# Fitting a helical minibinder to Paracoccus GTP pyrophosphokinase

The surface this minibinder covers on GTP pyrophosphokinase from Paracoccus is mostly helical: a nonpolar patch rich in leucine and isoleucine, bordered by arginines, glutamates and other polar residues. The 65-residue binder lays two helices across it.

Target sequence (possibly one domain of the protein): MDLEQAISIAAQAHRGQRDRAGRPYILHPLRMMLAADGDDQRIVAVLHDVVEDSDWTIDKLRAAGLDLRLAQAVDALTRRKDEDYFDFVDRAGRNVLARAVKILDLCDNSDTARLKNAGPEDQERLEKYGKAMRRLAQSQPPPPERCH

Starting binder: MLSARERRRARIRKQLRQLREIYAAIAALKERKRRSPNYDREVVDDLLDVMEILRREIEAALARL

Predicted structure:
């Protein structure tokens, strides 16, 4: 699976979905893709929510040509039913490729410049994201740049 | 020697180049694969529109640096 195929799958999967500001949800994985380092990270970044937010499965992505190592990273980025959020973060952090992409995800979610009508609930989410980022840093040395 | 601000500008310019290349590839794919499996014209048209929104966001970020 090349990057263009991954983008097309993500666009189909996220069609009609909106973010908290009412903008197309696909903007989030596309921003992550552009911030990623190398095609492996770009493909995983653009697909990272496809299984969670659609009827796509890891097996369907594999059948569509997604490499096993990249499919394992997407699986590590897919929160399981009834999984504690910080257990999920730690599980993602145990996969090197998924950890790199989860950092991009947290950075994009923490960008206050794109937040519409920021309030107390936004502050709680930002605190949660900060805790998640610290847990990922404790599992491995921090990357050279966390949020670009 | 590049400063942190100059390194950030270089990264954003590279992102713009990558986005332009991806946009051109999707536009070319639209022309070649209208009748291929899993092609959906509305999905591809929406994607190209979203990429224009993204381009404007990135250009605005570059202008602030």
């Amino acid at each position: 699976m090349d990057l263009e195929q991954a983008i097309s799958i993500a666009a189909q999967a996220h069609r009609g979905q909106r973010d908290r500001a009412g903008r197309p949800y696909i903007l989030h994985p596309l921003r992550m893709m552009l911030a990623a380092d190398g095609d492996d990270q770009r493909i995983v970044a653009v697909l990272h929510d496809v299984v969670e937010d659609s009827d796509w499965t890891i097996d369907k992505l594999r059948a569509a040509g997604l490499d096993l190592r990249l499919a394992q990273a997407v699986d590590a980025l897919t929160r399981r039913k009834d999984e504690d959020y910080f257990d999920f973060v730690d599980r993602a952090g145990r996969n090197v490729l998924a950890r790199a992409v989860k950092i991009l995800d947290l950075c994009d979610n923490s960008d206050t410049a794109r937040l519409k009508n920021a309030g107390p609930e936004d502050q709680e989410r930002l605190e949660k994201y900060g805790k998640a980022m610290r847990r990922l840093a404790q599992s491995q040395p921090p990357p050279p740049e966390r949020c670009h | 020697m590049l400063s942190a601000r100059e390194r950030r500008r270089a990264r954003i310019r590279k992102q713009l180049r990558q986005l332009r290349e991806i946009y051109a590839a999707i536009a070319a794919l639209k022309e070649r694969k209208r009748r291929s499996p899993n092609y959906d014209r509305e999905v591809v048209d929406d994607l190209l529109d979203v990429m224009e929104i993204l381009r404007r966001e990135i250009e605005a970020a570059l202008a602030r640096l």

Each candidate makes one or more replacements in the best design so far. All structures and outcomes here are computed predictions, plausible but not verified by measurement.

## Q18L/L19M/A25G/I58F

Binder Leu19 rests on target Leu34, and binder Ala25 on target Glu4. Binder Gln18 and Ile58 only graze Leu34, with Gln18 also near target Arg42. If you make Q18L/L19M/A25G/I58F, predicted binding stays about the same, so the starting design is kept.

Leu18, Met19 and Phe58 all press against target Leu34, but Gly25 nearly loses Glu4, and binder Glu57 gives up a salt bridge to target Arg31. The gains and losses may cancel.

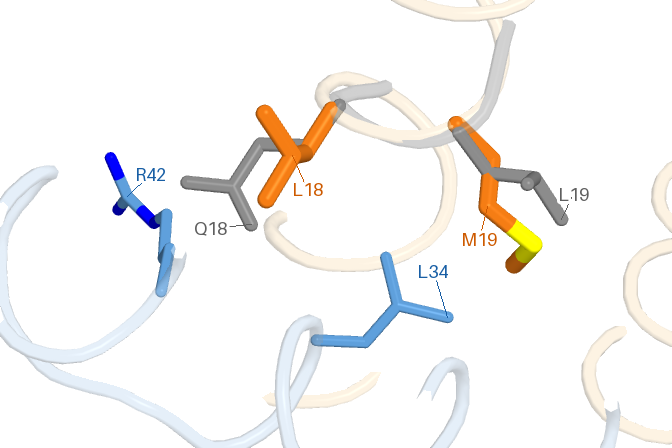
Q18L and L19M near target Leu34 and Arg42, with old side chains gray, new ones orange and target residues blue. Dashes in these pictures mark polar contacts in a single prediction; the discussion ignores those that don't recur across predictions.

## S3T/Q15H/V50I/L65V

Binder Gln15 lies against target Leu34 and hydrogen-bonds to its backbone, while binder Val50 sits on target Pro24, Ile26 and Leu27. Ser3 and Leu65, at the binder's ends, make no lasting contact. Were the binder to take on S3T/Q15H/V50I/L65V, the expected result would be a large loss of binding.

The candidate cannot be placed reliably on the target and is dropped. The interface replacements at 15 and 50 are the likelier causes.

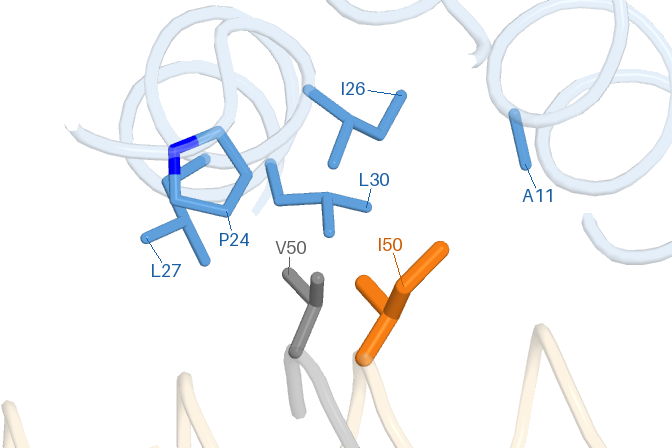
V50I with target Ala11, Pro24, Ile26, Leu27 and Leu30.

## R11M/V43E/M51L/L54K

Binder Arg11 forms a salt bridge with target Glu145. On the binder's second helix, Val43 meets target Ala11, Gln12 and Arg15, Met51 brushes target Ile7, and Leu54 covers target Leu30, Arg31 and Leu34. For R11M/V43E/M51L/L54K, the predicted call is sharply reduced binding.

No dependable arrangement of the complex emerges. Putting charges at two packed nonpolar positions is a plausible cause, since charged groups are costly to remove from water.

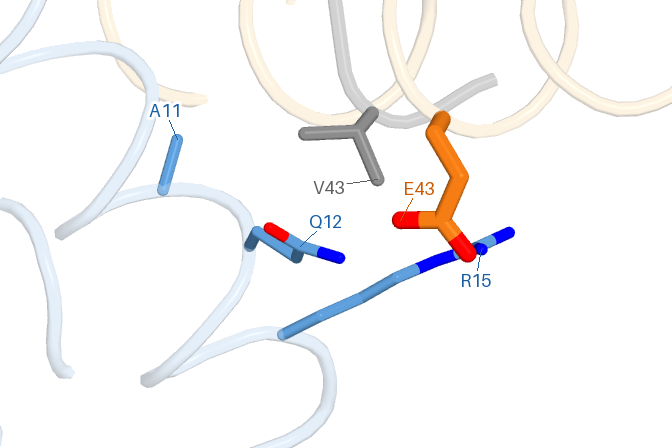
V43E laid onto the earlier design's pose, with target Ala11, Gln12 and Arg15.

## D40E

Asp40, in the loop between the binder's helices, pairs with target Arg15. If you make D40E, which keeps the charge and adds a methylene group, predicted binding goes down steeply.

Glu40 finds no steady partner and the binder shifts. Its Arg32 and Asp46 reach target Glu4 and Ser8 respectively, while its Gln15 and Leu19 lose their packing against target Leu34. The shorter aspartate may suit the loop's geometry better.

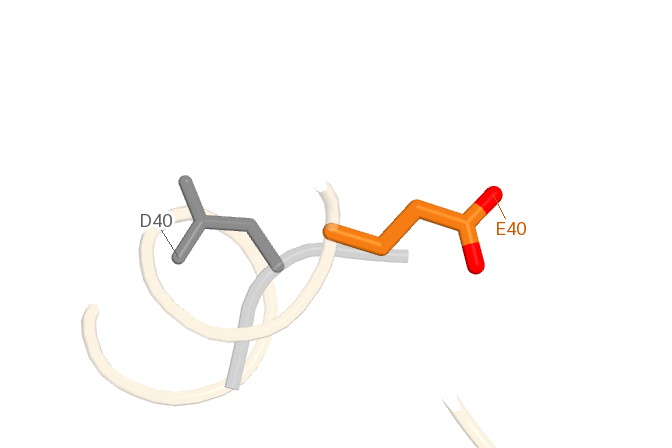
D40E, with the old binder laid onto the new pose and no target residue close enough to draw.

## I26M

The binder's own Ile26, on its first helix, only skims target Glu4. Were the binder to take on I26M, the result would be an improvement in predicted binding.

Met26 settles against target Glu4 and Ile7, probably because its long, flexible side chain reaches surface that branched isoleucine cannot. Binder Lys14 also no longer sits close to the like charge of target Arg42. This becomes the best design so far.

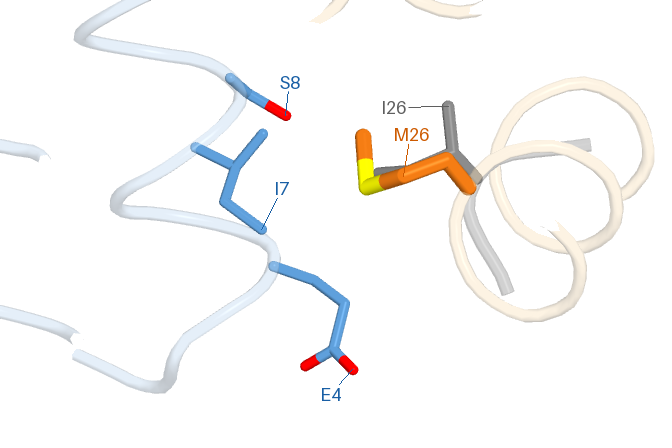
I26M with target Glu4, Ile7 and Ser8.

## Q18M/M26L/L47Y/E57M

Binder Gln18 grazes target Leu34 and Arg42, and Met26 rests on target Glu4 and Ile7. Binder Leu47 covers target Ile7 and Ala11, and Glu57 pairs with target Arg23. For Q18M/M26L/L47Y/E57M, the prediction is much weaker binding.

The binder shifts. Met18 meets target Arg31, Leu26 target Ile7 and Leu30, and Met57 target Leu27, while Tyr47 hydrogen-bonds to the backbone of target Glu4. However, binder Gln15 and Val43 lose packing. The bulky tyrosine may be displacing the helices, though its effect is not isolated.

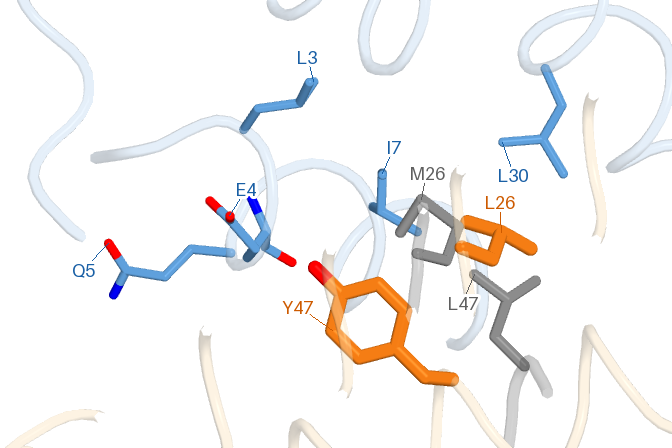
L47Y and M26L, with the old binder laid onto the new pose, near target Leu3, Glu4, Gln5, Ile7 and Leu30.

## Q15H

Binder Gln15 still lies against target Leu34. If you make Q15H alone, modelled binding falls sharply.

The binder no longer has a reliable position on the target. Histidine's rigid ring may not fit where flexible glutamine does, and this replacement could by itself account for the loss with S3T/Q15H/V50I/L65V.

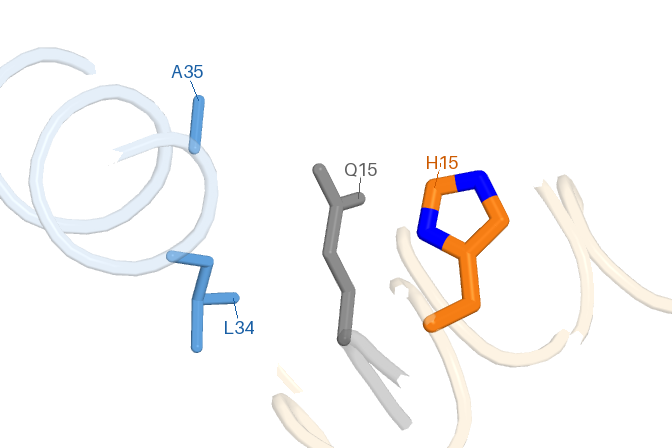
Q15H laid onto the earlier design's pose, with target Leu34 and Ala35.

## A25S

Binder Ala25 touches target Glu4. Were the binder to take on A25S, the expected result would be essentially no change in binding.

Ser25 keeps the contact and adds a hydrogen bond to Glu4. That bond probably just replaces bonds to water, so little is gained. Alanine stays.

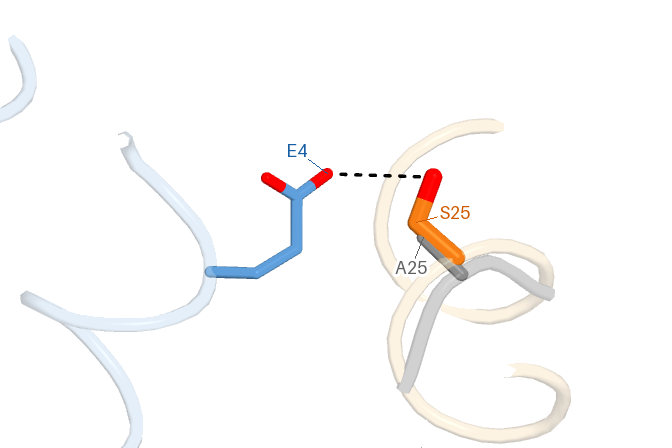
A25S with target Glu4.

## E57S

Glu57, on the binder's second helix, forms a salt bridge with target Arg23. For E57S, the predicted call is little effect on binding.

Ser57 makes no lasting contact, which suggests that this salt bridge contributes little overall. The replacement is not carried forward.

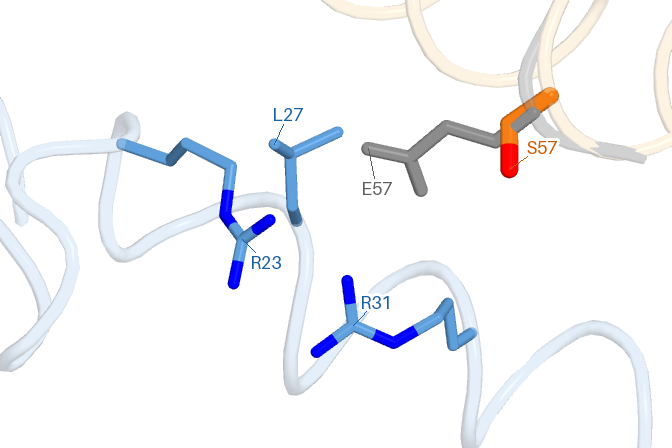
E57S with target Arg23, Leu27 and Arg31.

## R8Q/R11L/V50M/L54I

In the best design so far, binder Arg8 and Arg11 brush target His148. Binder Val50 covers target Pro24, Ile26 and Leu27, and Leu54 covers target Leu30, Arg31 and Leu34. If you make R8Q/R11L/V50M/L54I, computed binding drops a long way.

Gln8 and Leu11 lose touch with the target, Met50 keeps valine's partners, and Ile54 trades target Leu34 for Leu27. These modest changes do not readily explain so large a loss, although side-chain shape over the nonpolar patch may matter.

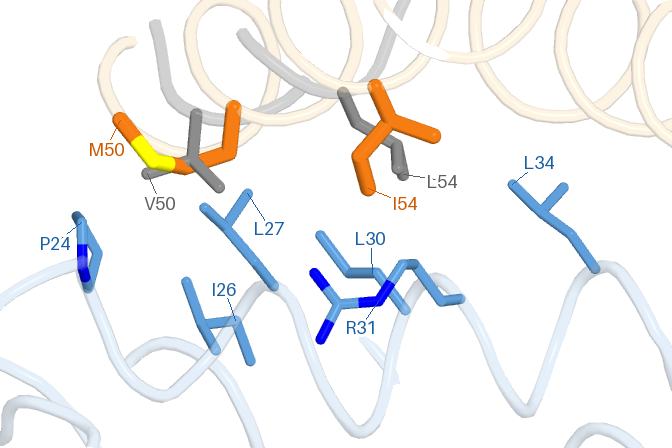
V50M and L54I with target Pro24, Ile26, Leu27, Leu30, Arg31 and Leu34.

## I53V

Binder Ile53 leans on target Leu27. Were the binder to take on I53V, predicted binding would be about the same.

The shorter Val53 leaves Leu27 and only grazes target Arg23. The lost contact may be dispensable because binder Val50 also covers Leu27. Isoleucine is retained.

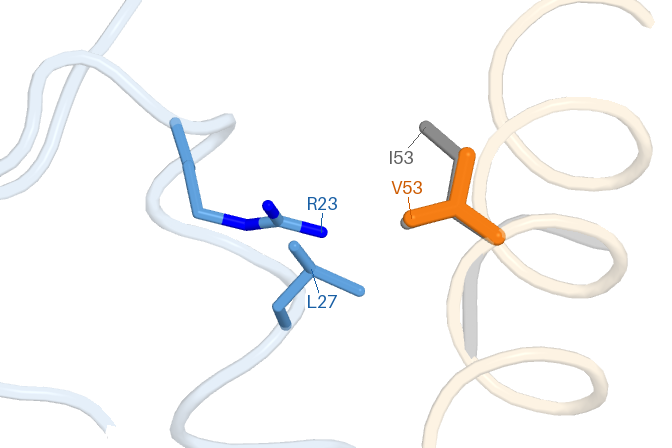
I53V with target Arg23 and Leu27.

## M26L/D46E/L47R/L54R

Binder Met26 and Leu47 both touch target Ile7, Asp46 pairs with target Arg15, and Leu54 covers target Leu30, Arg31 and Leu34. For M26L/D46E/L47R/L54R, the prediction is greatly reduced binding.

The candidate has no well-defined place on the target. The arginines are the likely cause: both bring charge onto nonpolar surface, and Arg54 would also face the positive target Arg31.

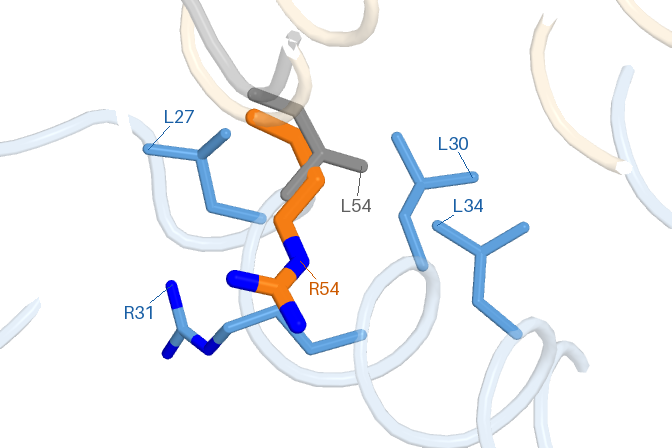
L54R laid onto the earlier design's pose, with target Leu27, Leu30, Arg31 and Leu34.

## R8E

Arg8, early in the binder's first helix, makes only glancing contact with target His148. If you reverse its charge with R8E, predicted binding stays put.

Glu8 has no steady partner, consistent with a peripheral position. The salt bridge from binder Asp40 to target Arg15, which comes and goes between designs, reappears without evident benefit. Arg8 stays.

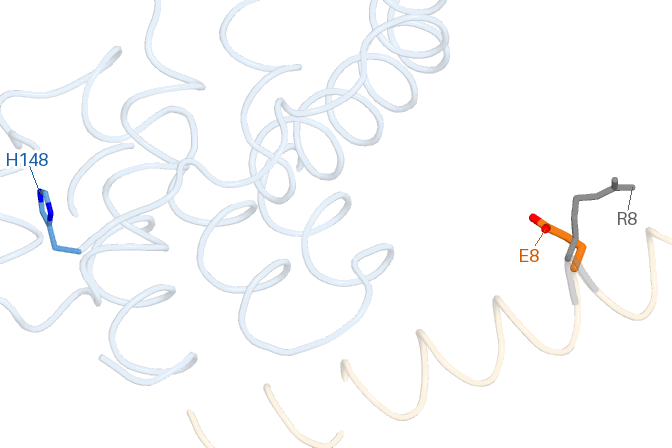
R8E with target His148.

## L29F/E42D/D46E/E57D

Binder Leu29 just reaches target Ser8. Binder Glu42 and Asp46 pair with target Arg15, and Glu57 with target Arg23. Were the binder to take on L29F/E42D/D46E/E57D, the expected result would be an improvement in binding.

Phe29 lies against target Glu4 and Ser8. Asp42 nearly leaves Arg15, but Glu46 keeps its salt bridge and binder Asp40 regains one, while Asp57 still pairs with Arg23. The broad aromatic ring and the rearranged acids may both help, but their shares cannot be separated. All four replacements enter the best design so far.

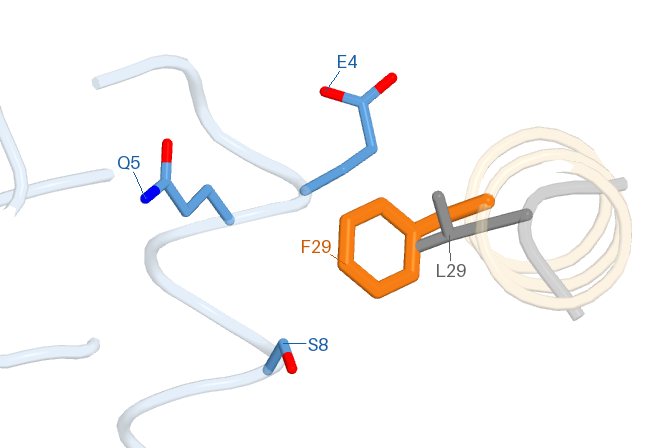
L29F with target Glu4, Gln5 and Ser8.

## L54E

Binder Leu54 still sits on target Leu30, Arg31 and Leu34. For L54E, the predicted call is a severe loss of binding.

The binder adopts a different pose, with Glu54 touching target Leu27 and forming a salt bridge with target Arg23. That bridge apparently cannot make up for leucine's nonpolar fit, so Leu54 is kept.

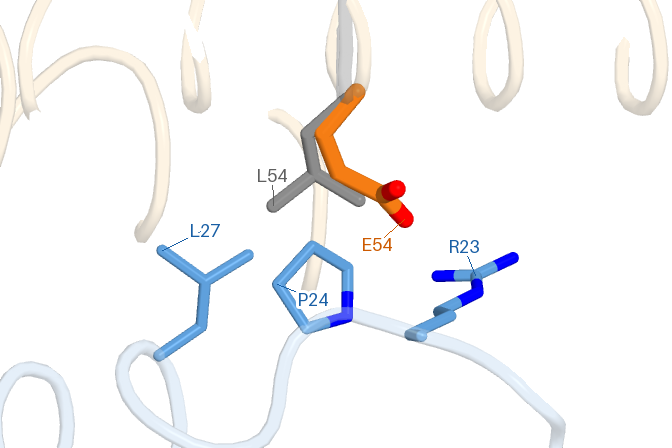
L54E, with the old binder laid onto the new pose, near target Arg23, Pro24 and Leu27.

## Q15A/F29Y/D40N/D57P

Binder Gln15 touches target Leu34, and Phe29 touches target Glu4 and Ser8. Binder Asp40 and Asp57 pair with target Arg15 and Arg23 respectively. If you make Q15A/F29Y/D40N/D57P, predicted binding goes far down.

Tyr29 adds contact with target Gln5, but Ala15 hardly reaches Leu34 and both salt bridges disappear. Proline may also distort the second helix, where binder Ile53 loses target Leu27. Any of these replacements could contribute, and none is kept.

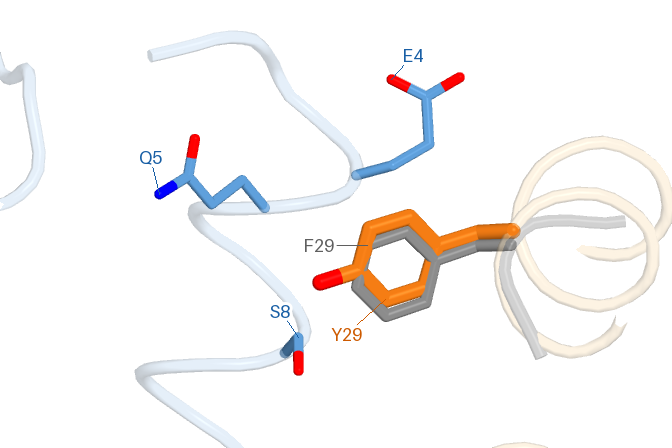
F29Y with target Glu4, Gln5 and Ser8.

## The resulting design: I26M/L29F/E42D/D46E/E57D

The best design overall combines I26M with L29F/E42D/D46E/E57D. It is predicted to bind far better than the start, and its interface is modelled with confidence.

Final binder: MLSARERRRARIRKQLRQLREIYAAMAAFKERKRRSPNYDRDVVDELLDVMEILRRDIEAALARL

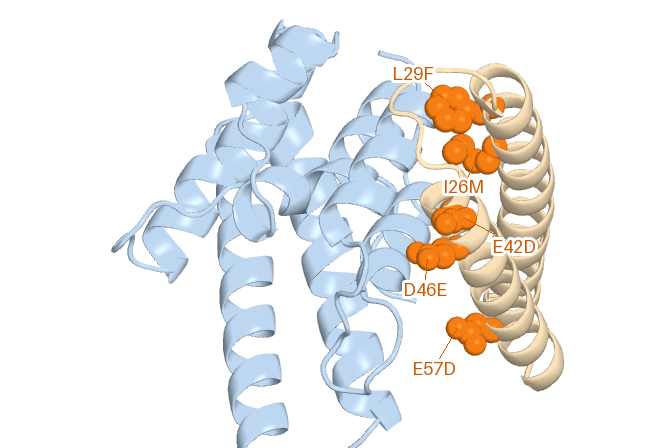
The whole final complex, with the target pale blue, the binder pale orange and side chains that differ from the start as orange spheres.

## What this target wants from a binder

The predictions favor a nonpolar face on the binder's second helix: Val43, Leu47, Val50 and Leu54, spanning the target from Ile7 and Ala11 to Leu30 and Leu34. The case is clearest for Leu54, where glutamate alone is very costly. The other three are tested only in combinations.

On the first helix, the predictions favor glutamine over histidine at 15, against target Leu34, and methionine at 26, reaching target Glu4 and Ile7. Phenylalanine at 29 belongs to a favorable combination. They also favor binder acids near target Arg15, with aspartate rather than glutamate at 40. Binder positions 8, 25, 53 and 57 tolerate the single replacements tried.

The changes to avoid, by these predictions, are charges on the nonpolar face, probably extra bulk there or a proline in the helix, and new contacts that come at the price of moving the binder off its existing ones.